Engineer: Which surface of the target does the binder cover?

Analyst: The target is a nucleotidyl transferase of the AbiEii/AbiGii toxin family from Thermodesulfobacterium geofontis. The binder's sheet lies over its N-terminal helix and along a neighboring loop, while a binder helix reaches its C-terminal helix. All structures and outcomes here are model predictions, not measurements.

Engineer: The target sequence is: MDEISNFWEILKQIFEEFNNKKVSYCIVGGIALNLYGIVRRTLDVDLFIKPESENLKKIIESLKKIFKDQELEKLKPSDFYTYSVIRYGTPQGFYVDLITKFGEAINWETVENAIEWINLEENLRVPVASIDLLIKMKENASLFREKDKVDLFYLKKLKELKNKGFNK

The starting minibinder, 86 residues long, is: NIYATARNFVEDDDDGDNILIILLFYNDDGKIIGEENIYFTIKDDDEDDYEELFEIIQEIRFASSKELEKALKKLYKFVKRIRKKN

This is the structural model for those sequences.
């Protein structure tokens, strides 16, 4: 019980800090699937981010505040221009993936137009990729794994349920 | 009427998957009127249990008032069964 509380508390800190600094981001990947009710493991916090200098600075400052890890001193906004994904291995043993491009078709403009705002607590709203965007990301993944088949199955079930007019 | 959102987080642990379910309750005006967190662990990788939980979560998300009460009872019964199984 205490282990899941610690992970959840760190996730809340990330989202609260990002929201307080007005970071442009969107929750994708396993956490997004979890937020829609898909029960599957993740060791990653996958965040699609806007690749602009001020936003990147806010993200780096936020991570430094939360994790207080010397490895973050090496991270600069310019690193995000070279790589479509920057993976930060946290001291707690999970990964924070910061994504600026996914495949050839998915950039921040695509993601920004597909954000669903979800309440996690009364005073904590978080930006989450829509079911349609999550499907698109799975279909455009350069590596297709067996767990991606399972994720896609549940995402298509969610899309069917959304078409009935309720997606809270 | 009373509605709920249901969100989950799943974390892998030495003893299995640790599951947090966050329920936020709201009224017809969209005002949040309550919150409940449910923590439990699924120790065996029984796909039927994970699919059952998925279906219960969706049932909660689409229900209101009387139907929501029925769906919540399914969730509590599921959690009780899992805890006993562990």

In the first round, does T5D/V10S/R61T leave predicted binding intact?

Analyst: No, it impairs it. Binder Val10 packs against the target's Asn34 and Val39 to Arg41; serine keeps only hydrogen bonds to the loop backbone. Thr61 loses arginine's hydrogen bond to target Tyr36, and position 5 makes no lasting contact either way. Either loss could matter. The start remains the running best.

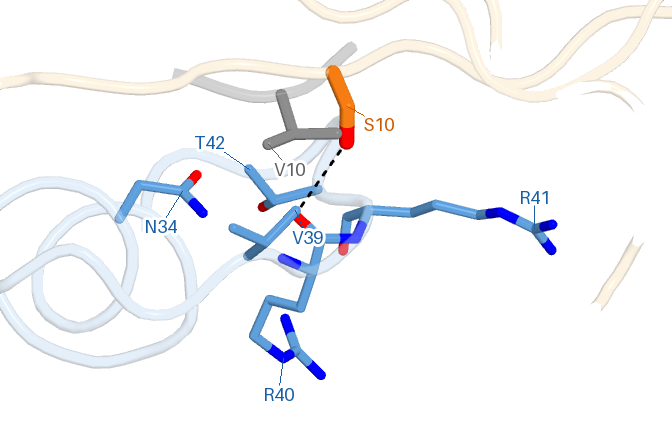
V10S beside target Asn34 and Val39 to Thr42, with the old side chain gray, the new one orange and target residues blue. In every panel, a dashed line is a polar contact in that particular model; only those that persist from model to model count as bonds in the text.

Engineer: Say whether I22P/L24I raises predicted binding.

Analyst: It doesn't; it lowers it. Binder Ile22, on the second strand, rests against target Trp8. Proline gives that up and lacks the backbone NH that strands use for pairing, which may outweigh Ile24's added contact with target Leu120.

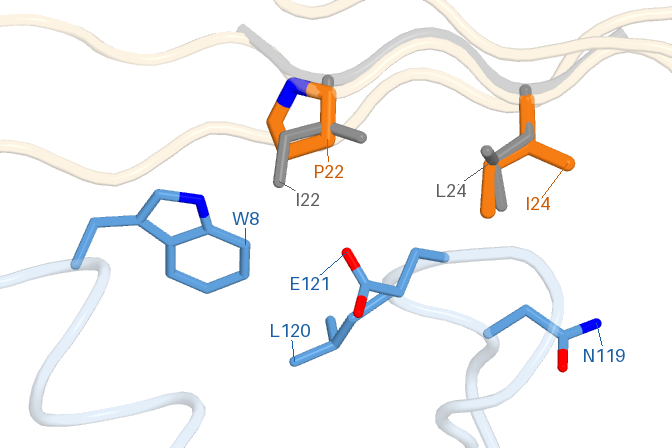
I22P and L24I with target Trp8, Asn119, Leu120 and Glu121.

Engineer: So if I introduce Y39F/F54K, does predicted binding go down?

Analyst: Yes, it drops sharply. Phe54, on the binder's helix, lies among target Gly37, Ile38, Tyr154, Lys157 and Leu158, whereas lysine reaches only Val39. Binder residue 39 shifts from target Ile4 to Trp8. A charge in that largely nonpolar pocket is the likelier cause.

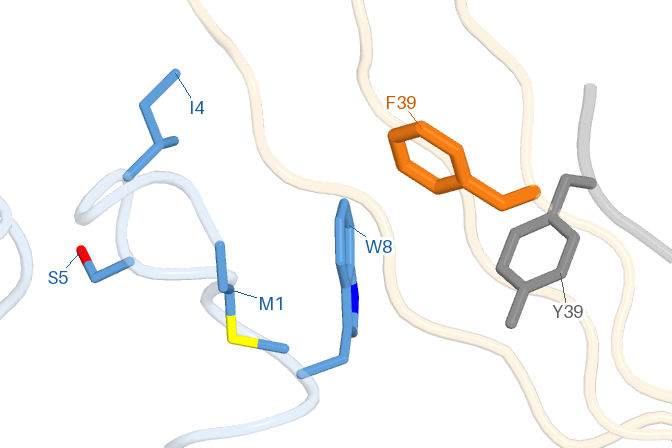
Y39F with target Met1, Ile4, Ser5 and Trp8.

Engineer: Real talk, is Y39E/F62Y bad news for predicted binding?

Analyst: No, it's neutral news. Binder Glu39 trades packing on target Ile4 for a hydrogen bond to Ser5, close to the like-charged Asp2. Binder Tyr62 covers target Leu161 and Phe166 as phenylalanine does. Neither substitution is kept.

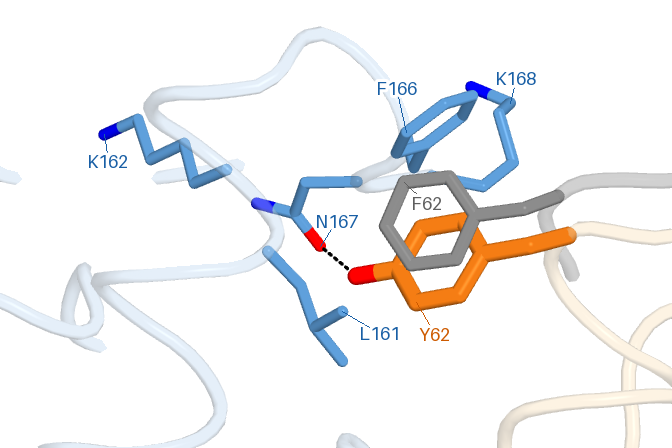
F62Y with target Leu161, Lys162 and Phe166 to Lys168.

Engineer: Is the R7G/A63G variant predicted to be the better binder?

Analyst: No, it is predicted comparable. Glycine removes binder Arg7's packing on target Leu35 and Ile118 and its hydrogen bond to the Leu35 backbone. Position 63 lets go of target Lys168. These contacts appear dispensable, but the start stays the running best.

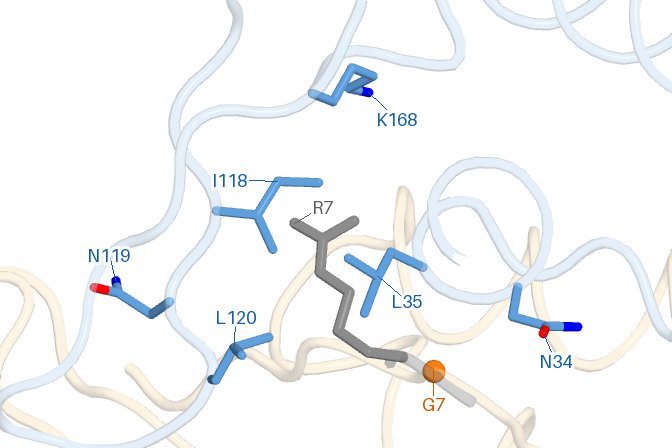
R7G with target Asn34, Leu35, Ile118 to Leu120 and Lys168.

Engineer: Does E35K/Y39F leave predicted binding intact?

Analyst: Yes, and it improves it greatly, making this the running best. On the binder's third strand, Glu35 grazes target Glu121, Lys35 has no stable contact, and Phe39 packs on target Ile4 as tyrosine does. The contacts don't explain the gain, though removing an acid near Glu121 or a hydroxyl near Ile4 could help.

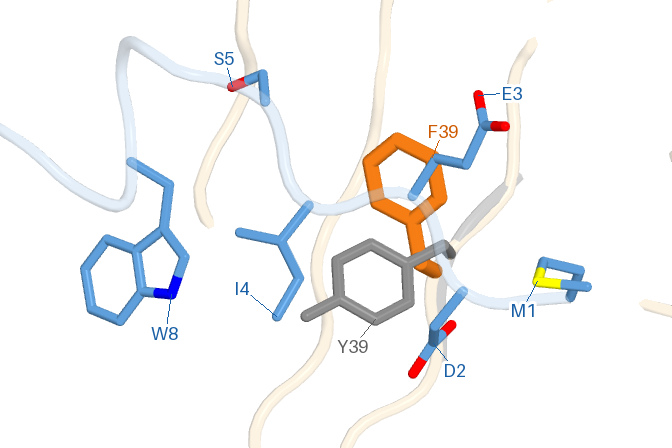
Y39F with target Met1 to Ser5 and Trp8.

Engineer: Say whether N8H/F54I raises predicted binding.

Analyst: It doesn't; it lowers it steeply. Binder His8 keeps asparagine's hydrogen bond to the target's Asn34 backbone and adds loop contacts. Binder Ile54, however, leaves target Gly37, Ile38, Lys157 and Leu158, touching just Val39 and Tyr154. Being nonpolar may not suffice there, although histidine could share the blame.

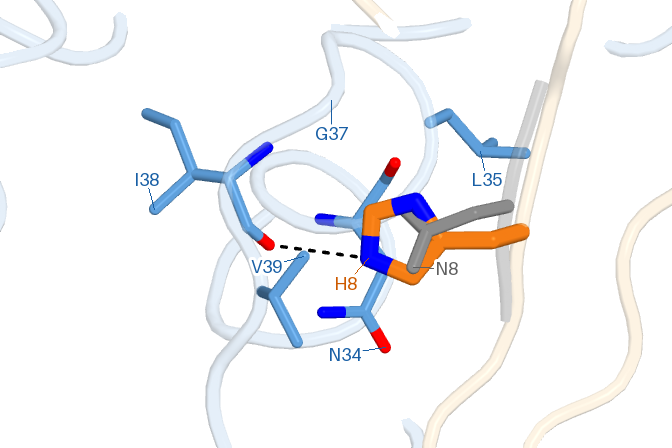
N8H with target Asn34, Leu35 and Gly37 to Val39.

Engineer: So if I introduce R7M/E51Y, does predicted binding go down?

Analyst: No, it goes up, and both substitutions carry forward. Binder Met7 gives up arginine's hydrogen bond and packs on target Leu35 and Leu120. On the binder's helix, Glu51 touches target Tyr154, while Tyr51 also reaches Phe153. Both plausibly match nonpolar surface better than the charged originals.

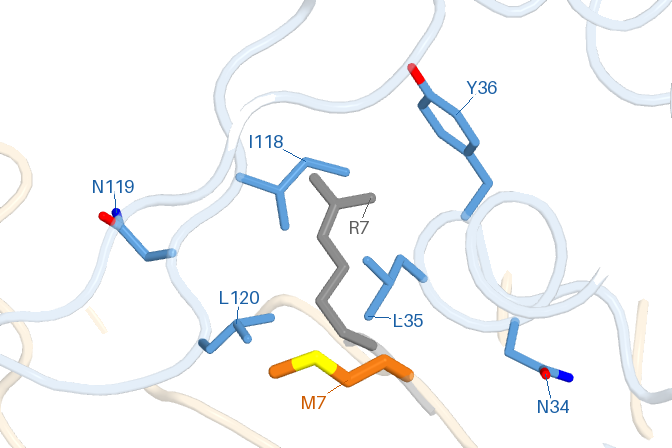
R7M with target Asn34 to Tyr36 and Ile118 to Leu120.

Engineer: Real talk, is E11M/L53W bad news for predicted binding?

Analyst: Yes, it suffers badly. Binder Met11 removes a like-charge pairing with target Glu3 and adds contact with Phe7, but loses a hydrogen bond to Ile4. Binder Trp53 sits on target Val39, as leucine does. Meanwhile binder Asn8 loses hydrogen bonds to target Asn34, so the bulky ring may be displacing the first strand.

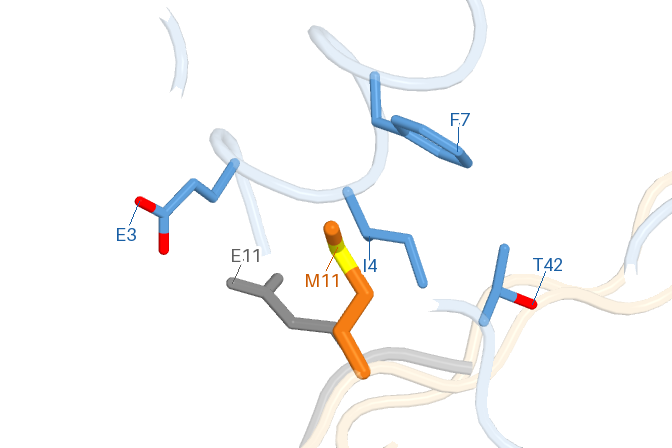
E11M with target Glu3, Ile4, Phe7 and Thr42.

Engineer: Is the L20F/F54K variant predicted to be the better binder?

Analyst: No, it is predicted far worse. Binder Phe20 keeps leucine's contacts with target Ile4 and Trp8. Lys54 loses target Ile38 and Lys157, and binder Tyr51 comes off target Phe153 and Tyr154. A steep fall with a different partner strengthens the case against lysine here.

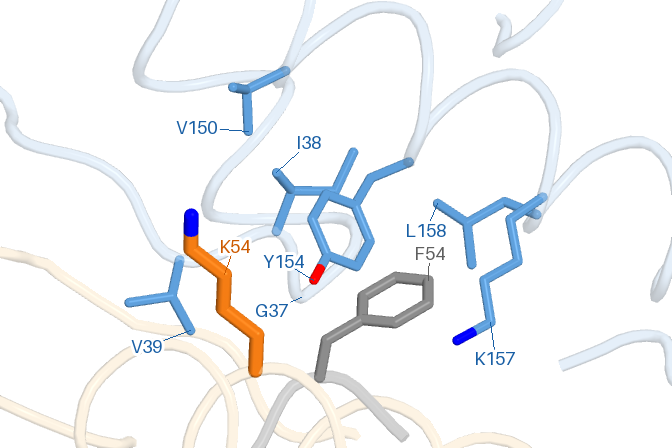
F54K with target Gly37 to Val39, Val150, Tyr154, Lys157 and Leu158.

Engineer: Does N8L/I22V leave predicted binding intact?

Analyst: No, it impairs it severely. Binder Asn8 hydrogen-bonds to target Asn34 and the Ile38 backbone. Leucine keeps the backbone pairing with Asn34, but its side chain cannot hydrogen-bond. Binder Val22 still touches target Trp8, so the lost polar network is the stronger suspect.

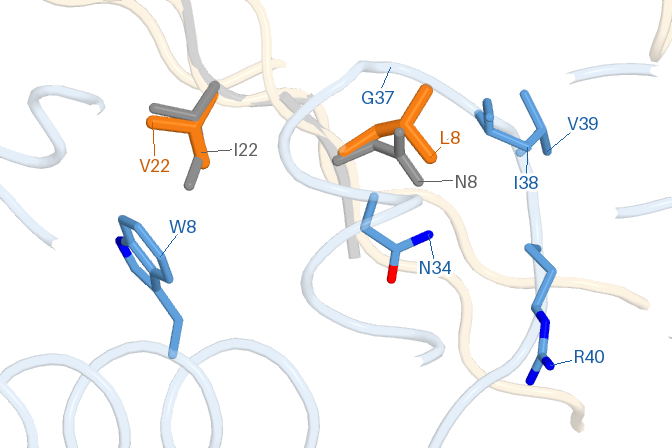
N8L and I22V with target Trp8, Asn34 and Gly37 to Arg40.

Engineer: Say whether I22A/F40Y raises predicted binding.

Analyst: It doesn't; it lowers it a great deal. Binder Ala22 no longer reaches target Trp8, and binder residue 40 stays off the target with either ring. Uncovering the tryptophan probably costs, though an effect of Tyr40 on the fold is possible.

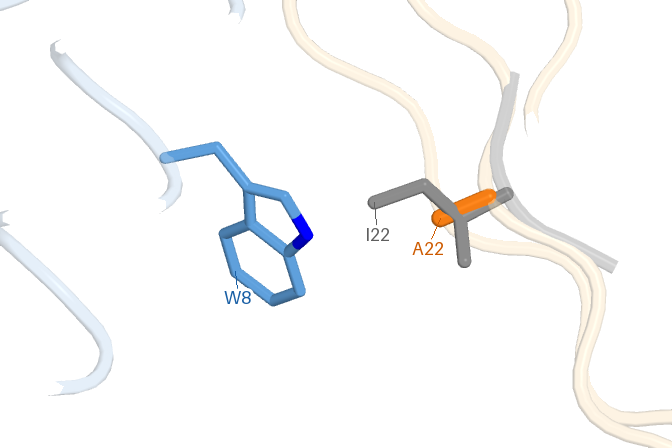
I22A with target Trp8.

Engineer: So if I introduce E11D/D17M, does predicted binding go down?

Analyst: No, it holds steady, and neither is kept. The shorter binder Asp11 withdraws from target Glu3 but still touches Ile4. Met17 forfeits aspartate's salt bridge to target Arg41, perhaps cheaply because binder Asp12 and Asp45 also serve that arginine.

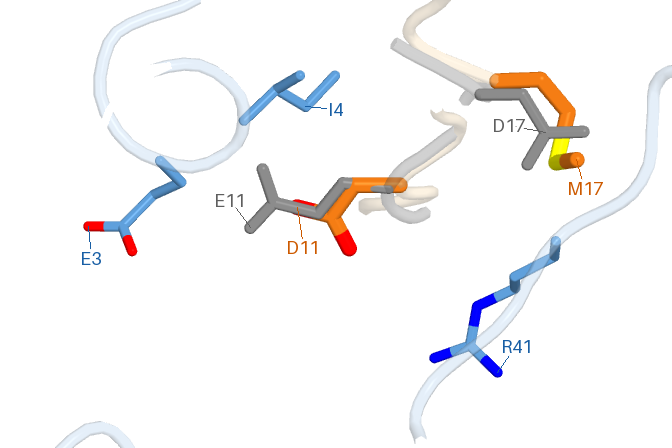
E11D and D17M with target Glu3, Ile4 and Arg41.

Engineer: Real talk, is E11L/D49L/I57L bad news for predicted binding?

Analyst: No, good news: it rises, and this becomes the running best. Binder Leu11 packs on target Glu3 and Ile4 without glutamate's charge repulsion. On the binder's helix, position 49 stays clear of the target, and Leu57 meets target Gly37 as isoleucine does. Charge relief is plausible, but Met11 and Asp11 also offer it without gains, so the helix substitutions may contribute.

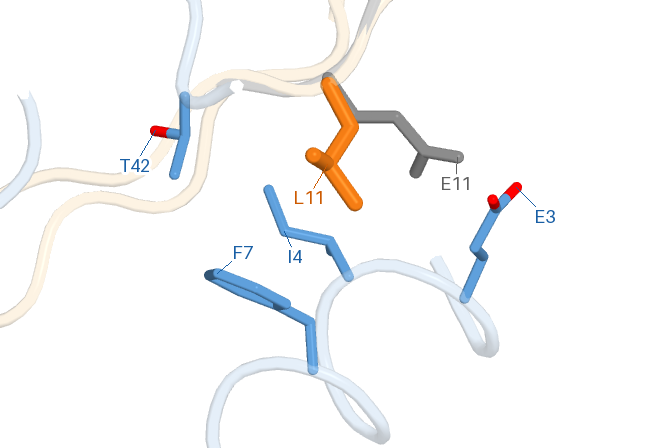
E11L with target Glu3, Ile4, Phe7 and Thr42.

Engineer: Is the V10F/L24I variant predicted to be the better binder?

Analyst: No, it is predicted much worse. Binder Phe10 adds target Val39 to valine's contacts with Arg40 and Arg41, but binder Asp17 loses its bridge to Arg41. Binder Ile24 keeps target Leu120 while dropping Asn119 and Glu121. The ring may crowd the loop, though either substitution could be responsible.

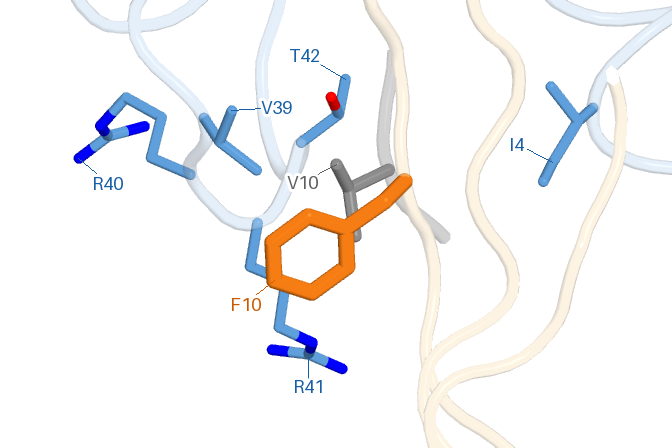
V10F with target Ile4 and Val39 to Thr42.

Engineer: Does V10Y/D17W/L53Y leave predicted binding intact?

Analyst: No, it impairs it heavily. Binder Tyr10 loses valine's backbone pairing with target Thr42, Trp17 abandons target Arg41, and Tyr53 stays on target Val39. As with Trp53, binder Asn8 loses hydrogen bonds to target Asn34. This loop seems to leave little room for added bulk.

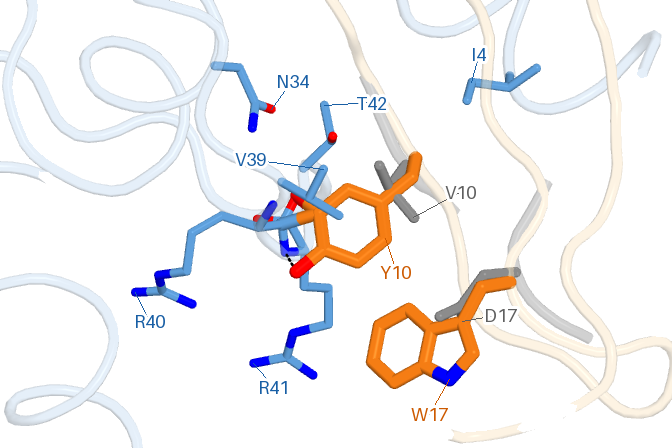
V10Y and D17W with target Ile4, Asn34 and Val39 to Thr42.

Engineer: Say whether D45S/E47D raises predicted binding.

Analyst: It doesn't; it is flat, so neither is kept. Ser45, in a binder loop, gives up aspartate's salt bridge to target Arg41, and binder residue 47 goes from no contact to brushing target Tyr154. Again, an individual bridge to Arg41 looks expendable.

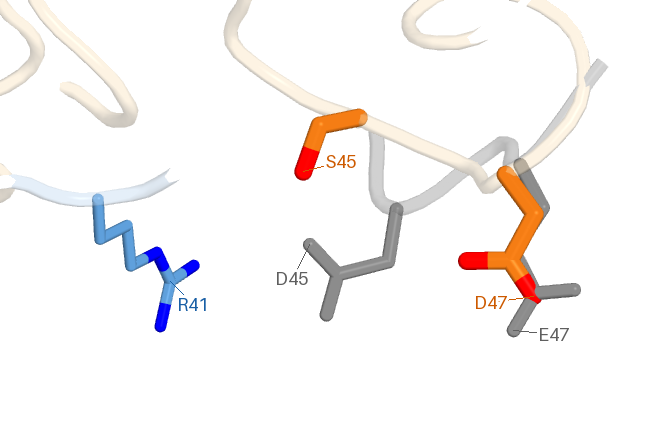
D45S and E47D with target Arg41.

Engineer: So if I introduce F9Y/I32V/F62L, does predicted binding go down?

Analyst: No, it holds steady, leaving the running best unchanged. Binder Tyr9 keeps phenylalanine's place among target Ile4, Phe7, Trp8, Leu11 and Ile31, and adds Thr42. Val32 still meets target Asn119 and Glu122, while Leu62 moves from target Leu158, Leu161 and Lys162 to Phe166. Retaining nonpolar cover seems to suffice.

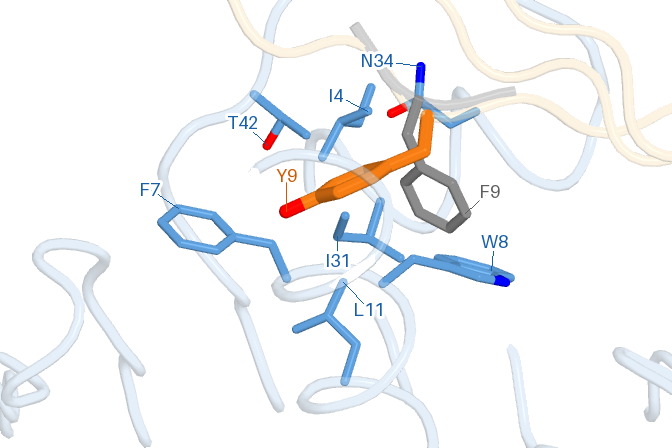
F9Y with target Ile4, Phe7, Trp8, Leu11, Ile31, Asn34 and Thr42.

Engineer: Which design is best overall?

Analyst: The one carrying R7M/E11L/E35K/Y39F/D49L/E51Y/I57L. It is predicted to bind far better than the start, with a confidently modelled interface.

Its sequence is: NIYATAMNFVLDDDDGDNILIILLFYNDDGKIIGKENIFFTIKDDDEDLYYELFEILQEIRFASSKELEKALKKLYKFVKRIRKKN

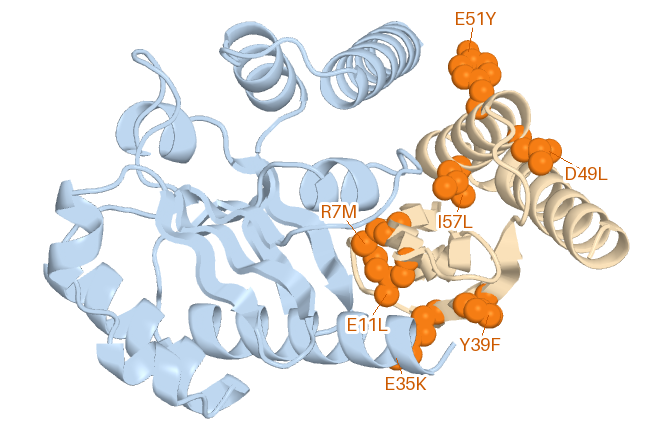
The final complex, target pale blue and binder pale orange, with side chains that differ from the start as orange spheres.

Engineer: What does this target want from a binder?

Analyst: Since substitutions come in groups, each preference is an inference. Along the target's Asn34 to Thr42 stretch, the predictions favor a binder strand with hydrogen-bonding Asn8 and compact, nonpolar Val10. Around target Ile4 and Trp8, they favor an aromatic at binder position 9, full-sized Ile22, and nonpolar Leu11 and Phe39. On the binder's helix, they favor Phe54 between target Ile38 and Tyr154, with Tyr51 alongside. Met7 appears to suit target Leu35 and Leu120, while binder position 62 and individual acids around target Arg41 are more forgiving.

They disfavor lysine or isoleucine at binder position 54, leucine at 8, proline or alanine at 22, and large rings at 10 or 53.